User: An arginine stands out on one strand of this site, just ahead of a greasy valine and isoleucine. The target is a WGR domain-containing protein from Campylobacterales, possibly just one domain of it, and the binder is a nanobody.

Target sequence: MKTTLKRTVNGKERYYVLELIGNLFNEYLVIRTYGAYTNSKPTRVISEMYPTLIKAKEAMETILHEKQKRGYAYAQQ

Starting nanobody: QVQLVETGGGLVQAGGSLRLSCAASGRTISTYGMAWFRQAPGTEREFVALIFPNGLILYADSVKGRFVISRDNDKNMAYLQMNSLKSEDTAIYYCGAGNEVDISPSGVHFPVDYWGQGTQVTVSS

This is the structural model for those sequences.
């Protein structure tokens, strides 16, 4: 599961990507990747592991809500 | 706890190739970024390459085009294929695992949570 948000700050378009990756042992990884579209590489990538799908989805929803409050919008609707 | 063990180091002539392996135990590496660092005598440990769980791959400029990082989550292994080796590649190579990376024009900062013991690579002319 992958969600991309975007925002324009001081004339520069920035992205914020959220990814959810699960494994066969019911471990769930939420990966946050962000940067400027003008750069070939991200500014930062962070992964956090969650013991359940419910907790991982709650974390993603919290992050999405906070980013949208700060002016991020879905990049692909 | 994650334990990392590097293998595959050795003596090689300039222009040659080596493949380093990093075997992990204790936990699956599927949730970690895996990286290679190196340290020559009298220098600080320097970043070489990184592969993150989402497929992001980064290289130091000095090795770009010559080294290839990869991982095999099923075998719990990370690899560094080193081609076209030069004398300046001589160092102890360390495998590291972590979960965040910062990228700037001045370089890559990857805080390492778990280090291997290192494997010596020596490139002779």
């Amino acid at each position: 599961m992958k969600t991309t948000l975007k925002r324009t700050v001081n004339g520069k378009e920035r992205y914020y990507v959220l990814e959810l990756i699960g494994n066969l042992f019911n471990e769930y990884l939420v990966i946050r990747t962000y940067g400027a579209y003008t750069n070939s590489k991200p500014t930062r990538v962070i992964s956090e592991m969650y013991p359940t799908l419910i907790k991982a989805k709650e974390a993603m929803e919290t992050i999405l809500h906070e980013k949208q409050k700060r002016g991020y919008a879905y990049a692909q609707q | 706890q994650v334990q990392l063990v590097e293998t595959g180091g050795g003596l090689v002539q300039a222009g040659g190739s080596l493949r380093l392996s990093c075997a992990a135990s204790g936990r699956t590496i599927s949730t970690y970024g895996m990286a290679w660092f190196r340290q020559a005598p009298g220098t600080e440990r320097e970043f070489v390459a990184l592969i993150f769980p989402n497929g992001l791959i980064l290289y130091a400029d000095s090795v770009k085009g010559r080294f290839v990082i990869s991982r095999d989550n099923d075998k719990n292994m990370a690899y560094l294929q080193m081609n076209s080796l030069k004398s300046e590649d001589t160092a102890i190579y360390y495998c590291g695992a972590g979960n965040e990376v910062d990228i700037s024009p001045s370089g890559v900062h990857f805080p390492v949570d778990y280090w291997g013991q290192g494997t010596q690579v020596t490139v002779s002319s």

How do they meet?

Model: That arginine is the target's Arg44. The binder's CDR3 runs along its strand, making backbone hydrogen bonds to Thr43, Val45 and Ser47, while CDR1 and CDR2 lie against neighboring side chains. Numbering is sequential along each chain, not by an antibody scheme. Every structure and binding outcome here is computed, not measured. Each variant is compared with the template, meaning the best design so far.

User: In CDR2, Phe52 packs against the target's Val45. Does F52W leave the predicted affinity intact?

Model: No, predicted affinity actually increases, and this variant becomes the template. Trp52 keeps Val45, reaches the target's Ile31 and hydrogen-bonds to Ser47. The binder loses Leu56's packing on Val45 and one of Asn99's hydrogen bonds to Ser47, but the broader ring, with its NH donor, probably more than compensates.

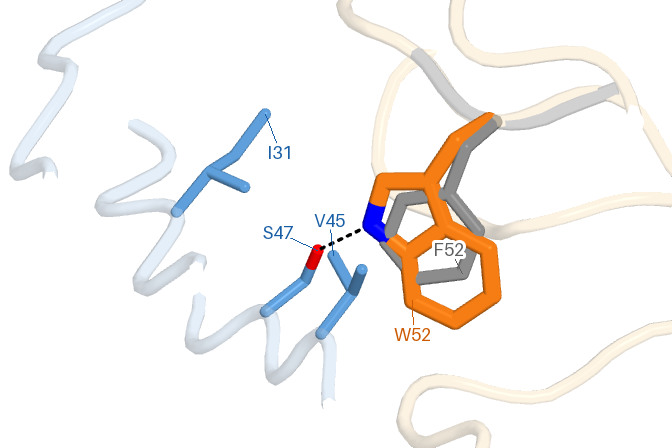
F52W beside target Ile31, Val45 and Ser47, with the old side chain gray, the new one orange and target residues blue. Here and below, any dashes link polar atoms that lie close in one sampled model; the description keeps to bonds found in a majority of the models.

User: Glu100 in CDR3 packs on the target's Arg44 and forms a salt bridge with it. Would E100V likely compromise the binder's hold?

Model: Unlikely; the hold is predicted to tighten, so the edit joins the template. Val100 packs on Arg44 and Ile46. The binder's Asp102 already pairs with Arg44, so a second acid may add little, and a nonpolar side chain may sit more comfortably beside Ile46.

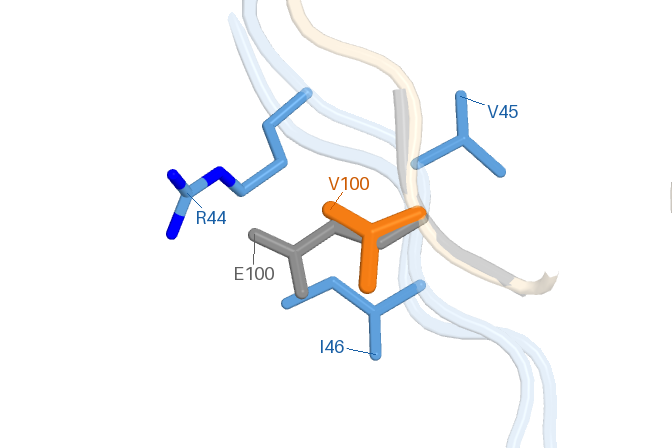
E100V with target Arg44, Val45 and Ile46.

User: Arg27 in CDR1 makes a salt bridge with the target's Glu27. True or false: R27H makes the nanobody a weaker binder.

Model: False; its predicted binding barely shifts, and the template keeps arginine. His27 hydrogen-bonds to the same glutamate, which suggests that a full charge pair is dispensable here.

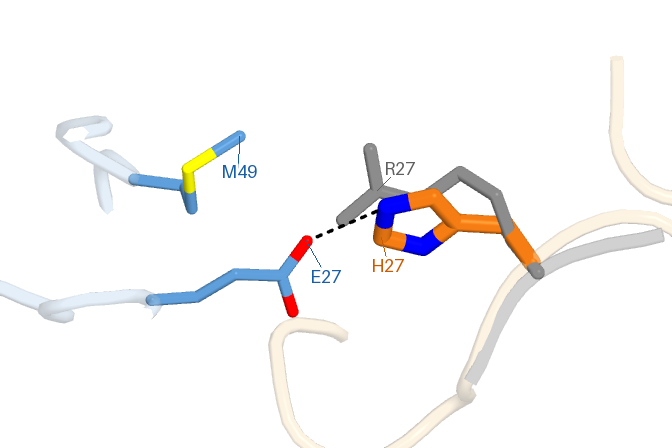
R27H with target Glu27 and Met49.

User: Ile103 in CDR3 packs on the target's Lys41 and Pro42, and its backbone bonds to Thr43. Will I103V let the binder engage more strongly?

Model: No, less strongly in the prediction, so isoleucine stays. Val103 retains Lys41 and the backbone bond but loses Pro42. One carbon shorter, it seems unable to span both residues of this target loop.

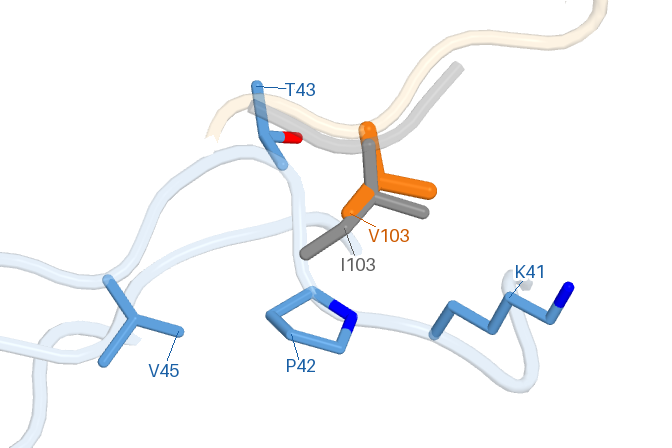
I103V with target Lys41, Pro42, Thr43 and Val45.

User: Met34 in CDR1 has no steady contact with the target. Does M34L leave affinity intact?

Model: Yes, predicted affinity is intact, and the template is unchanged. Leu34 makes no steady contact either, so exchanging these hydrophobic residues probably goes unnoticed at the interface.

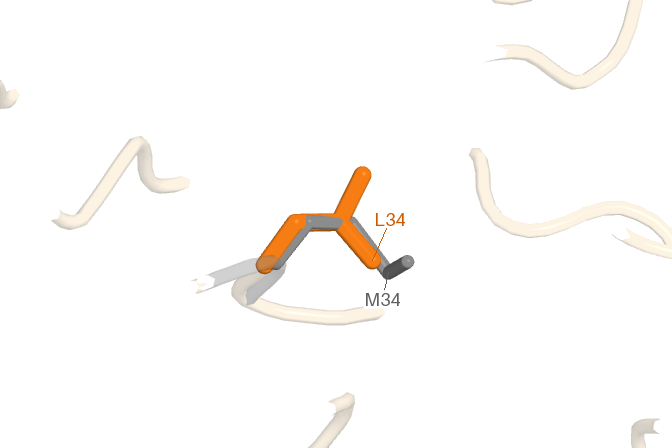
M34L, with no target residue close enough to be drawn.

User: Asp102 in CDR3 forms a salt bridge with the target's Arg44. Would D102R likely compromise the hold?

Model: Yes, the predicted hold weakens greatly, and aspartate is retained. The binder adopts a different pose, in which Arg102 packs on the target's Ile46 and Glu48 and forms a salt bridge with Glu48, but also lies near the positive Arg32. Reversing the charge facing Arg44 probably disfavors the original arrangement, and the new pairing does not make up for it.

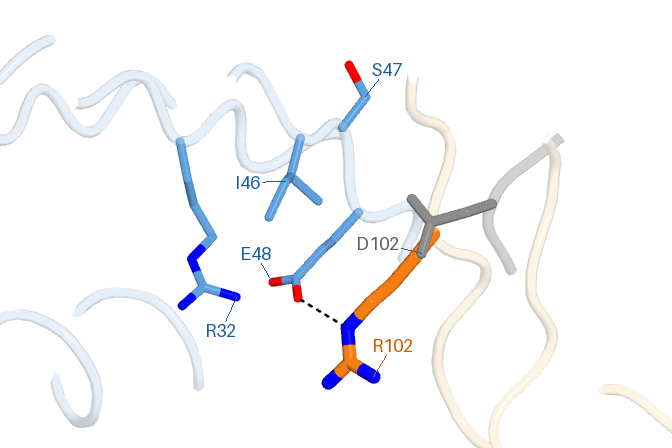
D102R with target Arg32, Ile46, Ser47 and Glu48, the old binder laid onto the new pose.

User: Leu56 in CDR2 now only grazes the target's Pro42 and Val45. True or false: L56F weakens binding.

Model: False, the nanobody is predicted to become a stronger binder, and the template takes up this edit. Phe56 packs against both Pro42 and Val45. Its larger, flat ring likely covers nonpolar surface that leucine only just reaches.

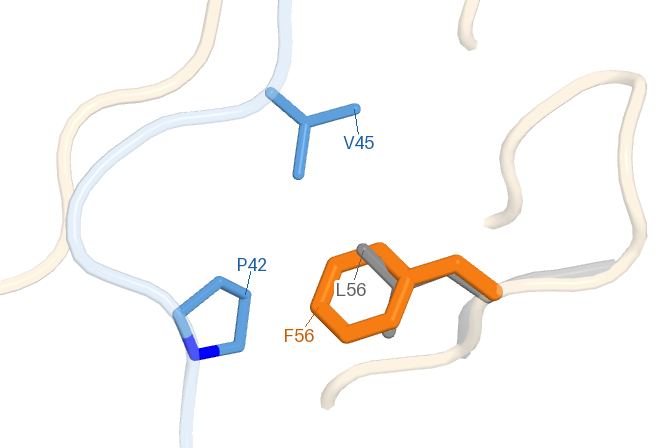
L56F with target Pro42 and Val45.

User: Back at the binder's Ile103, which rests on the target's Lys41 and Pro42, will I103L give stronger engagement?

Model: No, the modelled engagement is weaker, and the edit is dropped. Leu103 keeps Pro42 and the backbone bond to Thr43 but lets go of Lys41, while the binder's Asp102 gains packing on Arg44. Leucine matches isoleucine in size, so the position of the branch appears to matter for touching both loop residues.

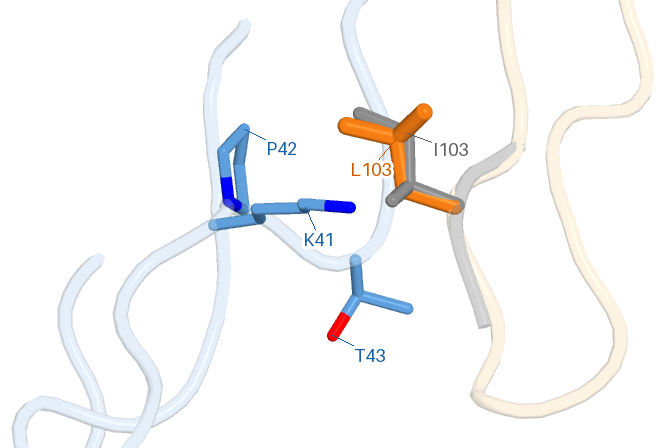
I103L with target Lys41, Pro42 and Thr43.

User: Leu58 in CDR2 packs on the target's Lys41. Does L58F leave affinity intact?

Model: No, predicted affinity drops sharply, so leucine stays. Phe58 still packs on Lys41, and the contacts do not explain the loss. A rigid ring may fit this spot poorly, but that is a guess.

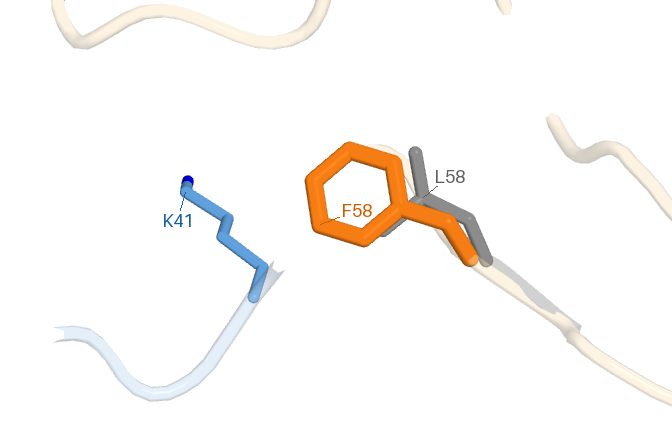
L58F with target Lys41.

User: Thr28 in CDR1 lies against the target's Phe25. Would T28P likely compromise the hold?

Model: Unlikely; the computed hold stays about the same, and so does the template. Pro28 also packs on Phe25, suggesting that this contact does not need threonine's hydroxyl and that the loop tolerates proline's constraint.

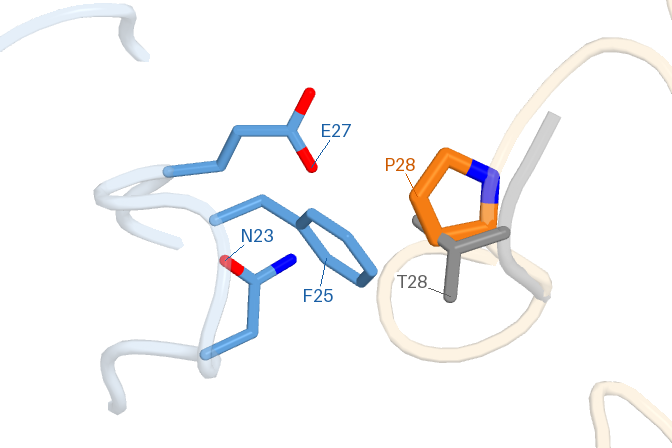
T28P with target Asn23, Phe25 and Glu27.

User: The binder's Val100 packs on the target's Arg44 and Ile46. True or false: V100L makes it a weaker binder.

Model: False; predicted binding hardly moves, and valine is kept. Leu100 touches the same two residues, so the extra carbon apparently finds nothing useful to cover.

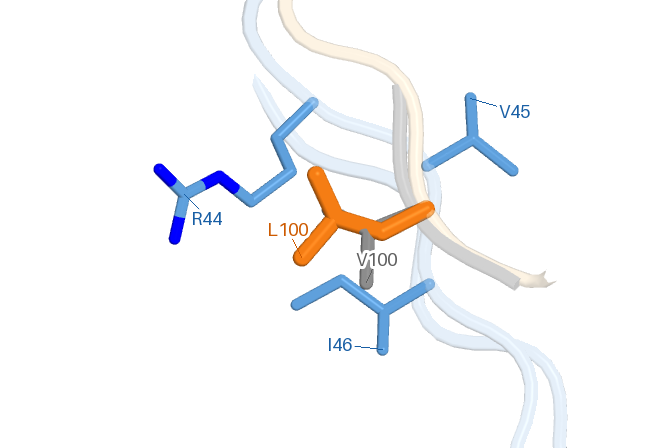
V100L with target Arg44, Val45 and Ile46.

User: The binder's Trp52 packs on the target's Ile31, Val45 and Ser47, and hydrogen-bonds to Ser47. Will W52I let it engage more strongly?

Model: No, far less strongly by prediction, so tryptophan remains. Ile52 only brushes Ile31 and Val45, and the pose shifts. The binder's Thr31 picks up the target's Ile21, Asn23 and Glu27, but Leu58 leaves Lys41, Val100 leaves Arg44, and Asn99 loses its backbone bond to Ser47. Tryptophan outdoes both phenylalanine and isoleucine, so its breadth and hydrogen bond probably help seat the whole binder.

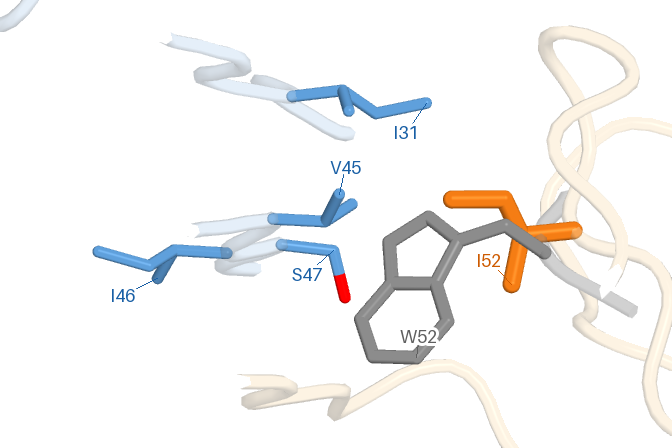
W52I with target Ile31, Val45, Ile46 and Ser47.

User: Returning to the binder's Thr28, against the target's Phe25, does T28S leave affinity intact?

Model: Yes, the expected affinity holds, with no change to the template. Ser28 still packs on Phe25. Threonine, proline and serine all perform alike, so this contact seems undemanding among small residues.

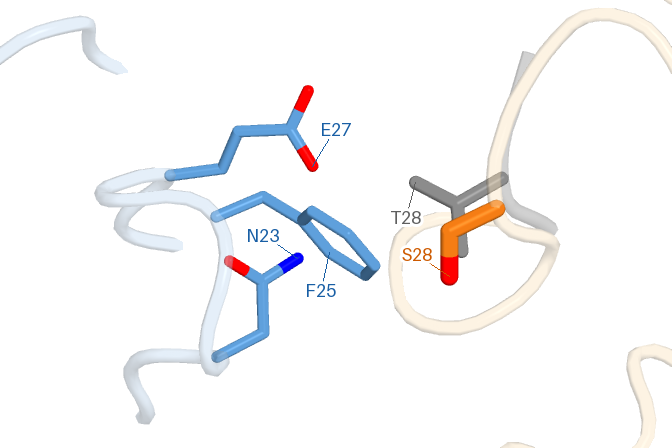
T28S with target Asn23, Phe25 and Glu27.

User: Would I103H, replacing the binder's isoleucine that spans the target's Lys41 and Pro42, likely compromise the hold?

Model: Yes, severely in the prediction, and the template keeps isoleucine. His103 retains Lys41 and the backbone bond to Thr43 but loses Pro42, while the binder's Asp102 gains packing on Arg44. Valine loses the same contact at less cost, so histidine's polar, flat ring probably adds a mismatch of its own.

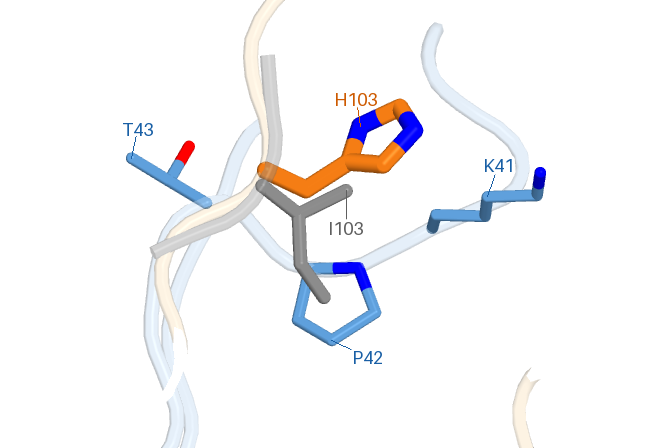
I103H with target Lys41, Pro42 and Thr43.

User: Ser30 in CDR1 hydrogen-bonds to the target's Asn23. True or false: S30N weakens binding.

Model: False; modelled binding is about the same, and serine stays. Asn30 makes only glancing contact with Asn23 and Leu29. The binder's Arg27 takes over from Thr28 against the target's Phe25, and Thr31 comes off Leu29. CDR1 seems able to trade contacts at little cost.

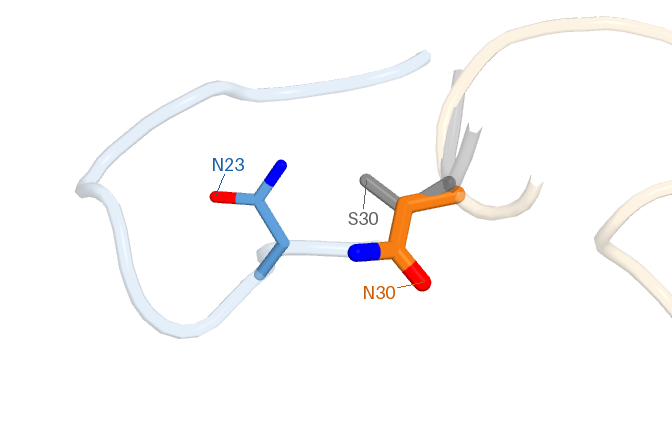
S30N with target Asn23.

User: Will V100A, trimming the binder's side chain that lies on the target's Arg44 and Ile46, strengthen engagement?

Model: No, it is predicted to engage about as strongly, so valine carries on. Ala100 touches only Ile46, and the binder's Asp102 now packs on Arg44. Since alanine, valine and leucine are comparable, the earlier gain probably owes more to replacing glutamate with something nonpolar than to an exact fit.

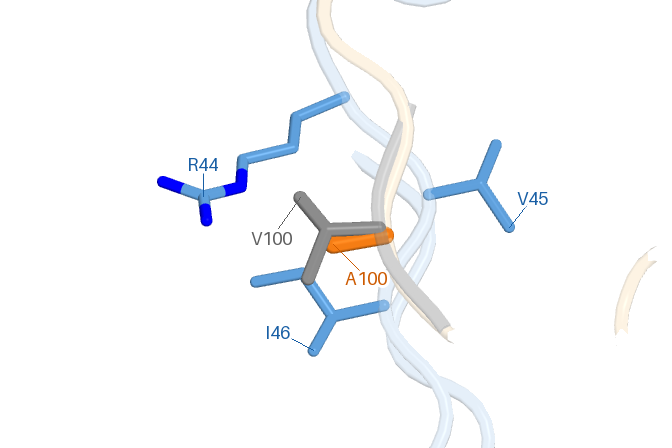
V100A with target Arg44, Val45 and Ile46.

User: Pro53 in CDR2 packs on the target's Leu29. Does P53M leave affinity intact?

Model: No, computed affinity falls steeply, and proline is retained. Met53 packs on the target's Ile31 and Ser47 instead, while the binder's Trp52 loses Ile31 and gains Ile46. The long methionine may intrude on tryptophan's space, and removing proline may also loosen the loop.

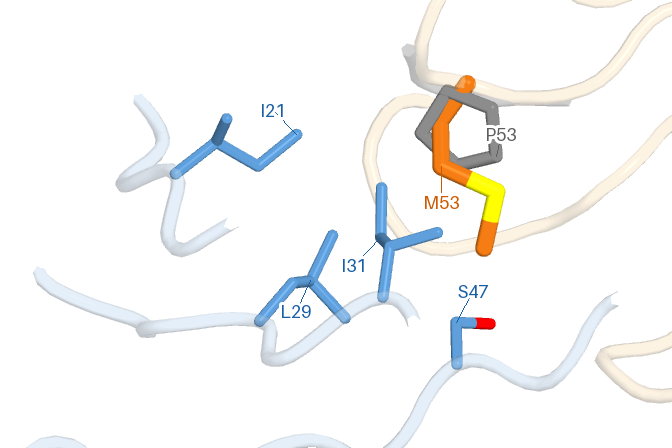
P53M with target Ile21, Leu29, Ile31 and Ser47.

User: Val101 in CDR3 packs on the target's Val45 and makes a backbone hydrogen bond with it. Would V101K likely compromise the hold?

Model: Yes, the predicted hold is far poorer, so valine stays. The variant has no reliably placed pose, leaving no new contacts to interpret. Plausibly, a long, charged lysine suits neither the nonpolar Val45 nor the nearby positive Arg44, whereas valine's branched shape favors strand pairing.

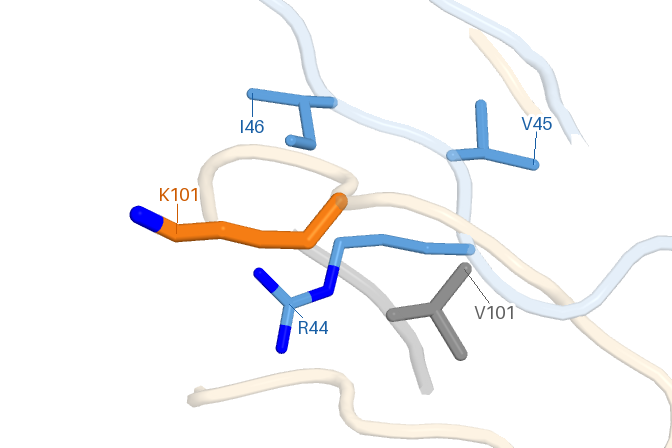
V101K with target Arg44, Val45 and Ile46, the variant laid onto the earlier design's pose.

User: Which design comes out best overall?

Model: The template carrying F52W, E100V and L56F. It is predicted to bind far better than the starting nanobody, though its modelled interface is only moderately confident.

Final sequence: QVQLVETGGGLVQAGGSLRLSCAASGRTISTYGMAWFRQAPGTEREFVALIWPNGFILYADSVKGRFVISRDNDKNMAYLQMNSLKSEDTAIYYCGAGNVVDISPSGVHFPVDYWGQGTQVTVSS

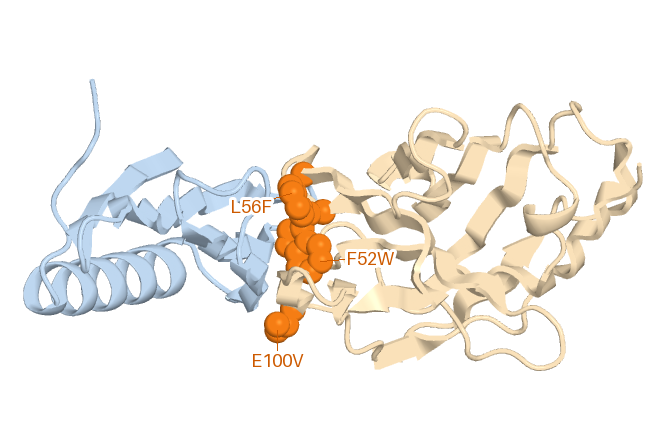
The whole final complex, with the target pale blue, the binder pale orange and side chains that differ from the start as orange spheres.

User: So what does this target want from a binder?

Model: The predictions favor a CDR3 paired along the target's strand, with binder residues 99, 101 and 103 making backbone bonds to Ser47, Val45 and Thr43. On that loop they favor a small or medium nonpolar residue at 100, valine at 101, aspartate at 102 opposite Arg44, and isoleucine at 103 spanning Lys41 and Pro42.

In CDR2, they favor tryptophan at 52 over the target's Ile31, Val45 and Ser47, compact proline at 53 against Leu29, phenylalanine at 56 over Pro42 and Val45, and leucine at 58 against Lys41. The binder's Asn54 hydrogen-bonds to the target's Glu19, but no variant tests it. CDR1 tolerates the edits at 27, 28, 30 and 34 without gaining from them.

The predictions argue against glutamate at binder position 100, positive charge at 101 or 102, a smaller side chain at 52, methionine at 53, phenylalanine at 58, and valine, leucine or especially histidine at 103.